A lone tryptophan sits on a strand of our target, a gamma-glutamylcyclotransferase AIG2-like domain-containing protein from a Nitrospinota bacterium, in a site built mostly of helices and loops. Our binder was a three-helix miniprotein of 63 residues. Every complex here was modelled, and every binding outcome predicted from those models rather than measured.

The target sequence: MRRVRISAEPPERPILYFAYGANLHHDGMRLRCPRSRPLRLARLMGHALRIALPQKISSAHGWATVVPEAGAQVPGVLYLLLERDIDTLDSYEDYPEIYGREKVSVESDIGNEEALIYMMVDPIQEARPSPEYAATLRHGYRENGLPMEVLEAALGQKD

The starting binder: DEYKKAQKQVFRILKHSGYTDTEQLKKIIKKMMSEVEKSGSKYSKAKMEILKEFLKRLEGEQE

The predicted pose of the binder on its target:
Amino acid sequence: MRRVRISAEPPERPILYFAYGANLHHDGMRLRCPRSRPLRLARLMGHALRIALPQKISSAHGWATVVPEAGAQVPGVLYLLLERDIDTLDSYEDYPEIYGREKVSVESDIGNEEALIYMMVDPIQEARPSPEYAATLRHGYRENGLPMEVLEAALGQKD
Amino acid sequence: DEYKKAQKQVFRILKHSGYTDTEQLKKIIKKMMSEVEKSGSKYSKAKMEILKEFLKRLEGEQE
Repeated sequence: MRRVRISAEPPERPILYFAYGANLHHDGMRLRCPRSRPLRLARLMGHALRIALPQKISSAHGWATVVPEAGAQVPGVLYLLLERDIDTLDSYEDYPEIYGREKVSVESDIGNEEALIYMMVDPIQEARPSPEYAATLRHGYRENGLPMEVLEAALGQKD
Repeated sequence: DEYKKAQKQVFRILKHSGYTDTEQLKKIIKKMMSEVEKSGSKYSKAKMEILKEFLKRLEGEQE
């Protein structure tokens, strides 16, 4: 084990986080939250993946969110985070202006688990992703072996 | 406060930028560092600290 690691504070309580968008890209997530770890795949049942923007936000391109939709599911990755990582993710997600955050139940190979999720603030509008953002999402899906058809359905949305 | 605003601006650019591997991500960060150095923006010192730390993380060093 490492010989010198000095901490002035007790260990932080870990937090389970469900990523379904840009944070599926492991190097990007490691850049933002270097102590985070991908744990396992999971699914958010009863929701569909969409590319959107909050109606109050003006932008040429939108980002990933999830919306309730019976019979649908959104695949993703459960990460283990430290409490301090939430501050960083809040900044990355522009919380609370673009994304809010809440706890949800997701299904994994070990059962139902409660996890932190970021969802765009309602009301939302449909939007197109930039080609660059779409490439990041495709990379994250491929890297994690997620079903590409779910992503391509969301990316194929029109005006 | 100033660090947080710098962090949000850096994240806005990274979120808009796409990358498929670590080398591309390093190139984006180096380009941002060059632009911050040229511009002399209000938060440029804090942005530079953030970007230097990011580059260190991508090269595998601990903070």

At the outset, the binder's first helix lay along the target's Asp87 to Asp94. Its Phe11 rested against the target's Arg32, Thr88, Ser91 and Tyr92, and its Lys15 against Tyr92, Glu93 and that tryptophan, Trp63. The following binder loop reached the target's His25, Thr136 and His139, while the other two helices gathered around the target's Leu31. Each mutation was made in the binder and judged against the best design so far.

We began with Glu61 to Met, and the predicted binding outlook was positive. This third-helix glutamate had no steady partner, whereas methionine packed against the target's Asp27, Arg30 and Leu31, probably extending the nonpolar cover around that leucine. The binder's Tyr19 also traded a backbone hydrogen bond to the target's His25 for a hydrogen bond to Arg32. Met61 was carried forward.

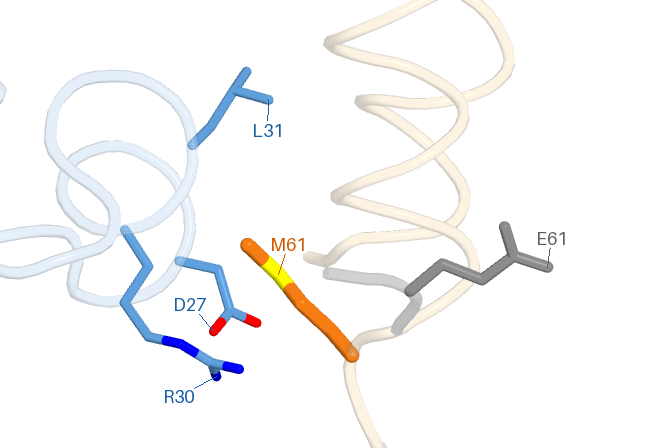
Glu61 to Met beside Asp27, Arg30 and Leu31, with the old binder laid onto the new pose, the old side chain gray, the new orange and target residues blue. The close-ups each come from a single predicted structure, whose polar contacts are dashed; the description keeps to bonds found in a majority of the models.

After Lys15 to Asp and Phe54 to Pro, in round two, predicted affinity was far lower. No reliable placement emerged, so we can only infer why. Aspartate put a negative charge where lysine had paired with the target's Glu93, and proline could have disrupted the third helix where phenylalanine had met the target's Leu31.

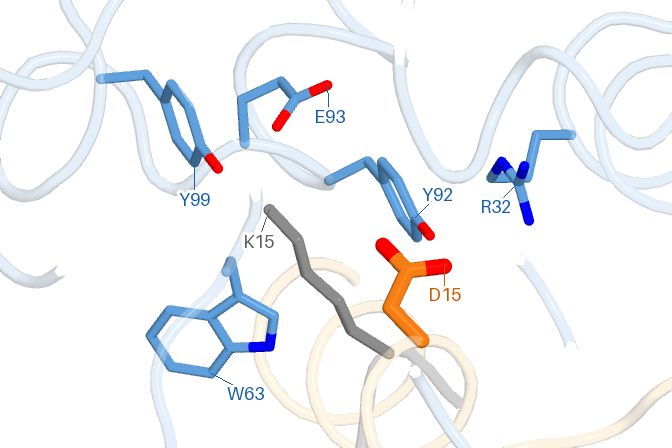
Lys15 to Asp, laid onto the earlier pose near the target's Trp63, Tyr92 and Glu93.

Round three, Phe11 to Trp with Leu14 to Lys, was likely a major setback for binding. Again the model could not settle on a pose. Tryptophan may have been too bulky for the space by the target's Arg32 and Tyr92. Leu14 had no steady target contact, but a charge there might have disturbed the binder's own packing.

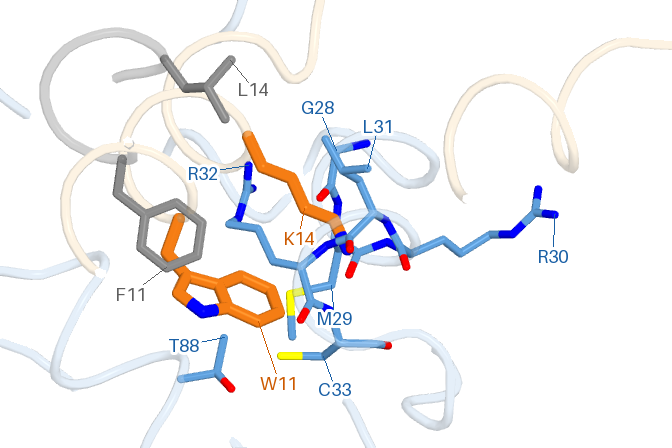
Phe11 to Trp and Leu14 to Lys, laid onto the earlier pose near the target's Leu31, Arg32 and Thr88.

Round four combined Phe11 to Leu, Arg12 to Ile, Tyr19 to Ile and Arg57 to Lys, and was predicted to be strongly unfavorable for binding. The isoleucines could supply neither Arg12's salt bridge to the target's Asp94 nor Tyr19's hydrogen bond to Arg32, and Arg57 had gripped the target's Leu31 and Pro34. Without a trustworthy pose, the blame could not be divided.

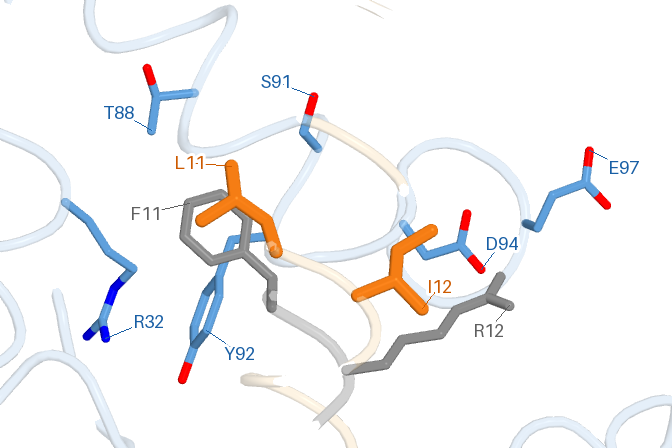
Phe11 to Leu and Arg12 to Ile, with the target's Arg32, Tyr92 and Asp94.

For Leu58 to Ile, in round five, the computed binding outlook was neutral. Both side chains packed on the target's Leu31 from the third helix, suggesting that this spot tolerated either branching pattern. We kept leucine.

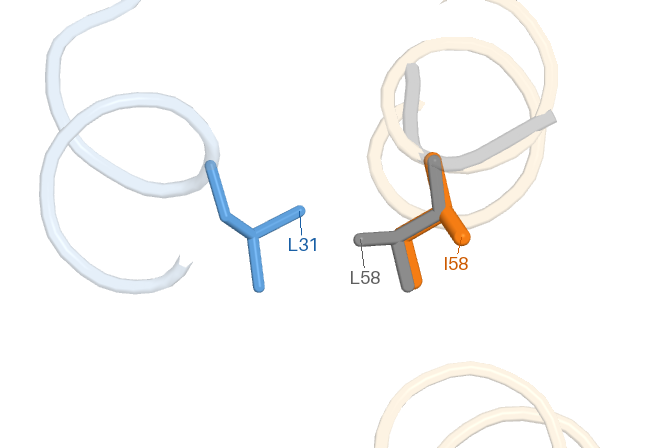
Leu58 to Ile beside the target's Leu31.

After Lys4 to Gln, in round six, predicted affinity was about the same. Lysine had hydrogen-bonded to the target's Ser91 and the backbone of Asp87, while glutamine only grazed Ser91. Those bonds near the binder's tip apparently contributed little. Lysine stayed.

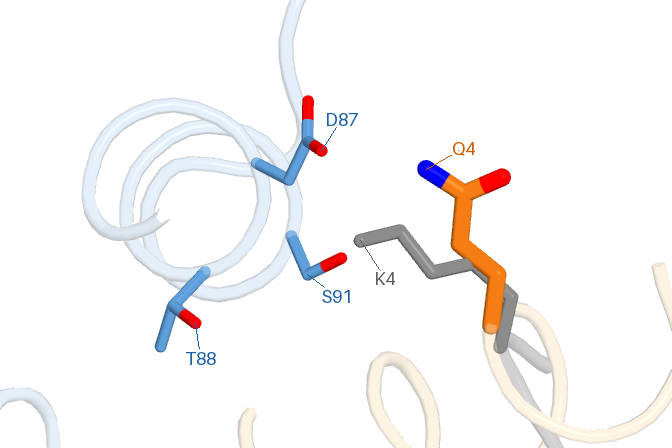
Lys4 to Gln near the target's Asp87, Thr88 and Ser91.

Round seven, Lys4 to Arg with Lys15 to Tyr, was likely a large step backward in binding. Arginine lost the hydrogen bonds at position 4. Tyrosine packed more widely than Lys15 had, adding the target's Ala22 and Tyr133, but replaced the salt bridge to Glu93 with a hydrogen bond. Extra packing may not have compensated for the lost charge in this pose.

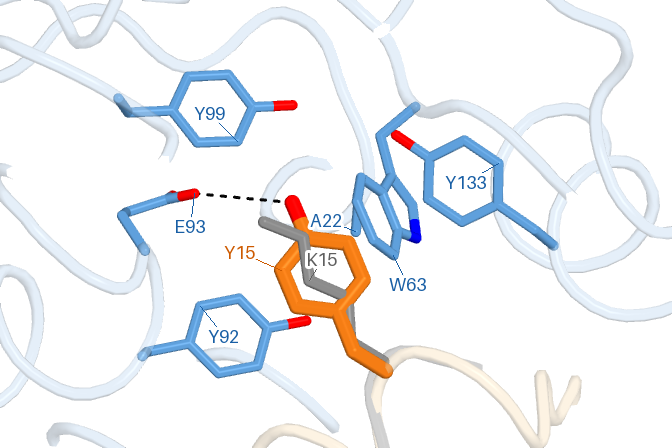
Lys15 to Tyr among the target's Ala22, Trp63, Tyr92, Glu93 and Tyr133.

Phe11 to Gln with Phe54 to Ile, round eight, was modelled as highly unfavorable for binding. Glutamine kept contact with the target's Ser91 and Tyr92 but let go of Arg32 and Thr88, perhaps filling the space less well than a flat ring. Isoleucine still met the target's Leu31. Hydrogen bonds from the binder's Lys4 and Thr20 vanished too, so no single cause was isolated.

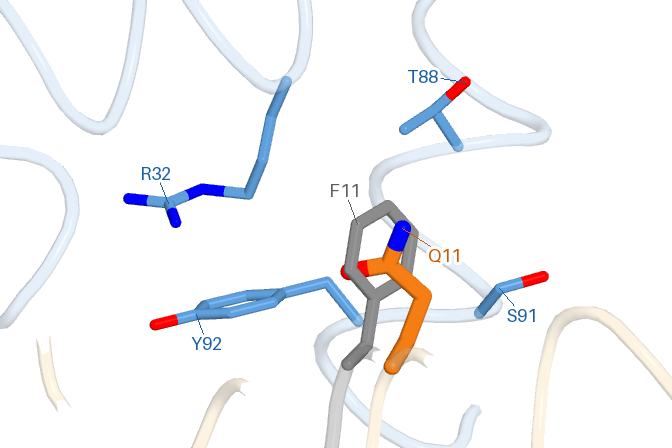
Phe11 to Gln with the target's Arg32, Thr88, Ser91 and Tyr92.

Round nine brought His16 to Asn and Tyr19 to Glu, and the predicted outlook for binding was favorable. Histidine had simply leaned on the target's Trp63; asparagine hydrogen-bonded to it and, through its backbone, to Ser130. Glutamate turned tyrosine's hydrogen bond with the target's Arg32 into a salt bridge and added bonds to Tyr92 and, through its backbone, His25. Both seemed well matched to their polar partners, and both entered the best design so far.

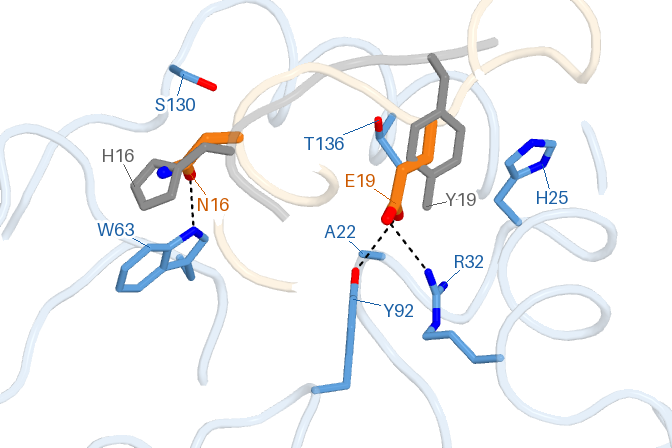
Tyr19 to Glu and His16 to Asn, with the target's His25, Arg32, Trp63, Tyr92 and Ser130.

After Gly18 to Leu and Glu19 to Ser, in round ten, expected affinity was lower. Leucine, like glycine, merely brushed the target. Serine, short and uncharged, gave up the salt bridge to the target's Arg32 and the loop's hydrogen bonds at that position. That was a plausible cause, though losing glycine may also have strained the loop.

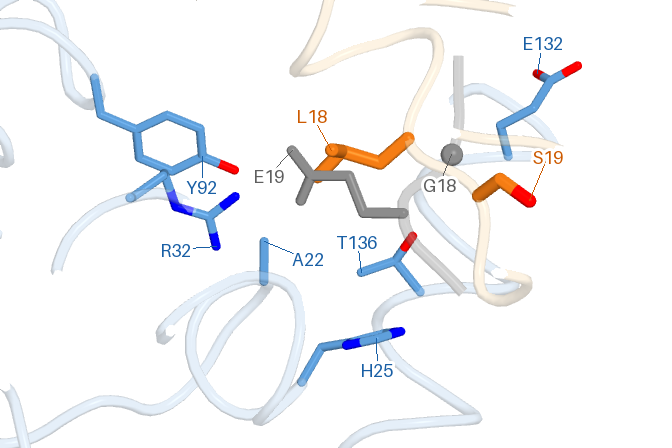
Glu19 to Ser and Gly18 to Leu near the target's His25, Arg32, Tyr92 and Thr136.

Round eleven, with Lys4 to Ala, Phe11 to Arg, Arg12 to Lys and Lys15 to Met, was likely a wash for binding. The binder, however, sat differently. Positions 4, 11 and 15 had no steady contacts, and position 12 left the target's Trp63 and Asp94 for Thr88, Ser91 and a salt bridge with Asp87. This said little about the original pose, and we kept none of it.

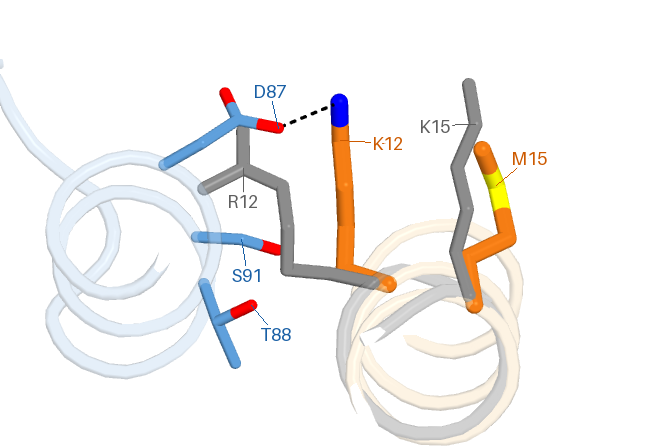
Arg12 to Lys and Lys15 to Met, with the old binder laid onto the new pose, near the target's Asp87, Thr88 and Ser91.

In round twelve, Ile13 to Val, Thr20 to Val, Leu25 to Ser and Phe54 to Leu were together predicted to favor binding. Val20 kept threonine's packing on the target's Ala135 and Thr136 and added His139, perhaps because a methyl suited that surface better than a hydroxyl. Leu54 still met the target's Leu31, Ser25 lost a faint touch there, and position 13 stayed clear. All four went forward, with the credit unassigned.

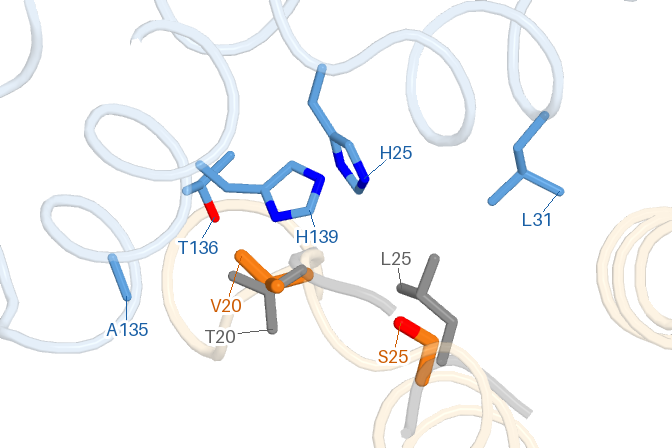
Thr20 to Val and Leu25 to Ser, with the target's Leu31, Ala135, Thr136 and His139.

Round thirteen made Asn16 to His and Met61 to Glu, and the modelled binding outlook was negative. Histidine lost the hydrogen bond to the target's Trp63 and leaned on its His61 instead. Glutamate formed a salt bridge with the target's Arg30 but surrendered methionine's packing, and the binder's Val20 slipped off Thr136 and His139. As round one had suggested, packing seemed worth more than charge at the binder's position 61.

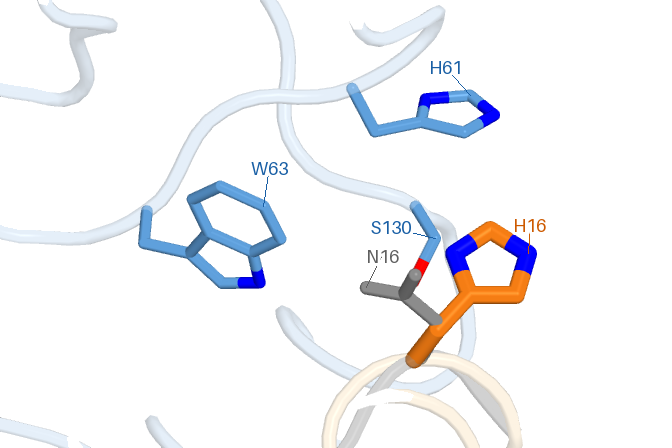
Asn16 to His beside the target's His61, Trp63 and Ser130.

After Gln7 to Glu and Val20 to Ile, in round fourteen, computed affinity hardly moved. Glutamate preserved glutamine's hydrogen bond and packing with the target's Ser91. Isoleucine held the target's Ala135 and His139, exchanging Thr136 packing for a backbone bond to His25. These looked like even trades, and neither was kept.

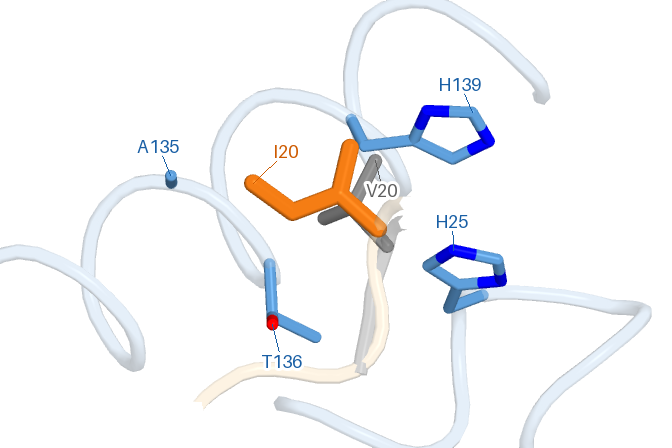
Val20 to Ile with the target's His25, Ala135, Thr136 and His139.

Round fifteen, Leu14 to Met with Asp21 to Ser, was likely an improvement in binding. Neither old residue had a steady contact, and the new ones only skimmed the target's Leu31 and His25, respectively. The binder's Val20 gained a backbone bond to His25 while its Glu19 lost one to Thr136. The contacts did not explain the gain, but both mutations were carried forward.

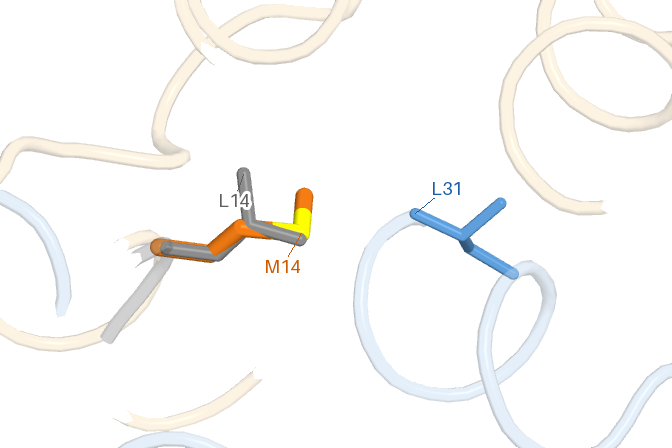
Leu14 to Met near the target's Leu31.

Gln7 to Arg, Lys15 to Arg, Glu19 to Arg and Leu54 to Phe, round sixteen, were predicted to be very unfavorable for binding. Arg7 gained a salt bridge to the target's Asp87, and Phe54 still met Leu31. But Arg15 lost lysine's bridge to the target's Glu93, and Arg19 set a positive charge beside Arg32, where glutamate had paired. That repulsion probably contributed, along with lost contacts from the binder's Lys4, Arg12 and Asn16.

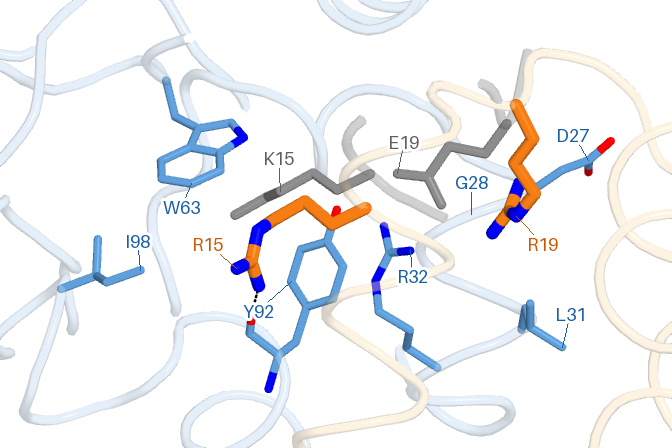
Lys15 to Arg and Glu19 to Arg, with the target's Arg32, Trp63 and Tyr92.

For Thr22 to Ile, in round seventeen, the expected binding outlook was unchanged. Either side chain on the second helix made only glancing contact with the target's Asp27, so little seemed at stake. Threonine remained.

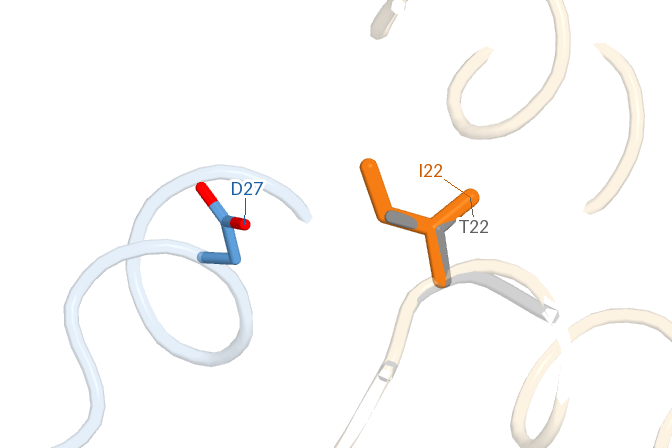
Thr22 to Ile near the target's Asp27.

After Val36 to Ala and Lys56 to Arg, in round eighteen, predicted affinity was essentially the same. These second- and third-helix positions had no steady target contact before or after, and neither mutation was adopted.

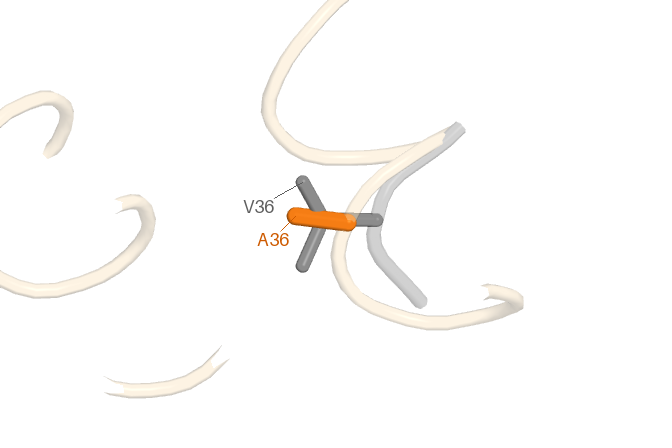
Val36 to Ala, with no target residue close enough to draw.

The best design overall came from round fifteen and carried the mutations of rounds one, nine, twelve and fifteen. It was predicted to bind far better than the starting design, with a confidently modelled interface.

Its sequence: DEYKKAQKQVFRVMKNSGEVSTEQSKKIIKKMMSEVEKSGSKYSKAKMEILKELLKRLEGMQE

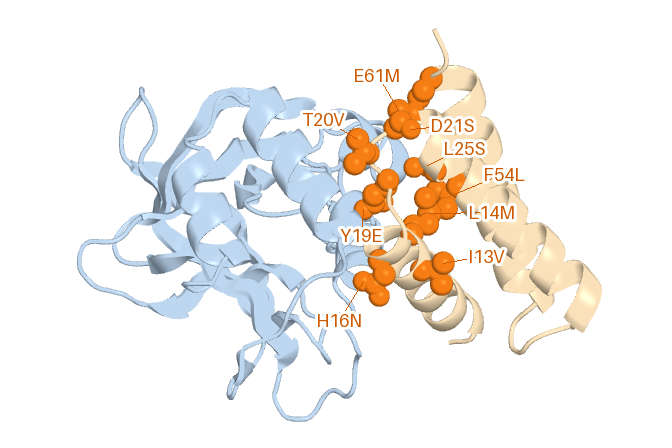
The final complex, with the target pale blue, the binder pale orange and side chains that differ from the start as orange spheres.

So what did this target want? On the binder's first helix, the predictions favored Phe11 against the target's Arg32 and Tyr92, Lys15 beside Trp63 and Glu93, and a small polar Asn16 bonding to Trp63, with Lys8 and Arg12 pairing with Asp94. In the binder's loop, they favored an acid at 19 facing the target's Arg32, and valine or isoleucine at 20 against Ala135 and His139. On the third helix, they favored nonpolar side chains at 54, 58 and 61 around the target's Leu31, with Arg57 bonding to its backbone. Met61 was the only gain isolated by a single mutation.

The predictions argued against a positive charge facing the target's Arg32, an acid at binder position 15 or 61, and proline within the third helix. Replacing Phe11 or Lys15 always came with a large predicted loss or a different pose, though those mutations were never tested alone.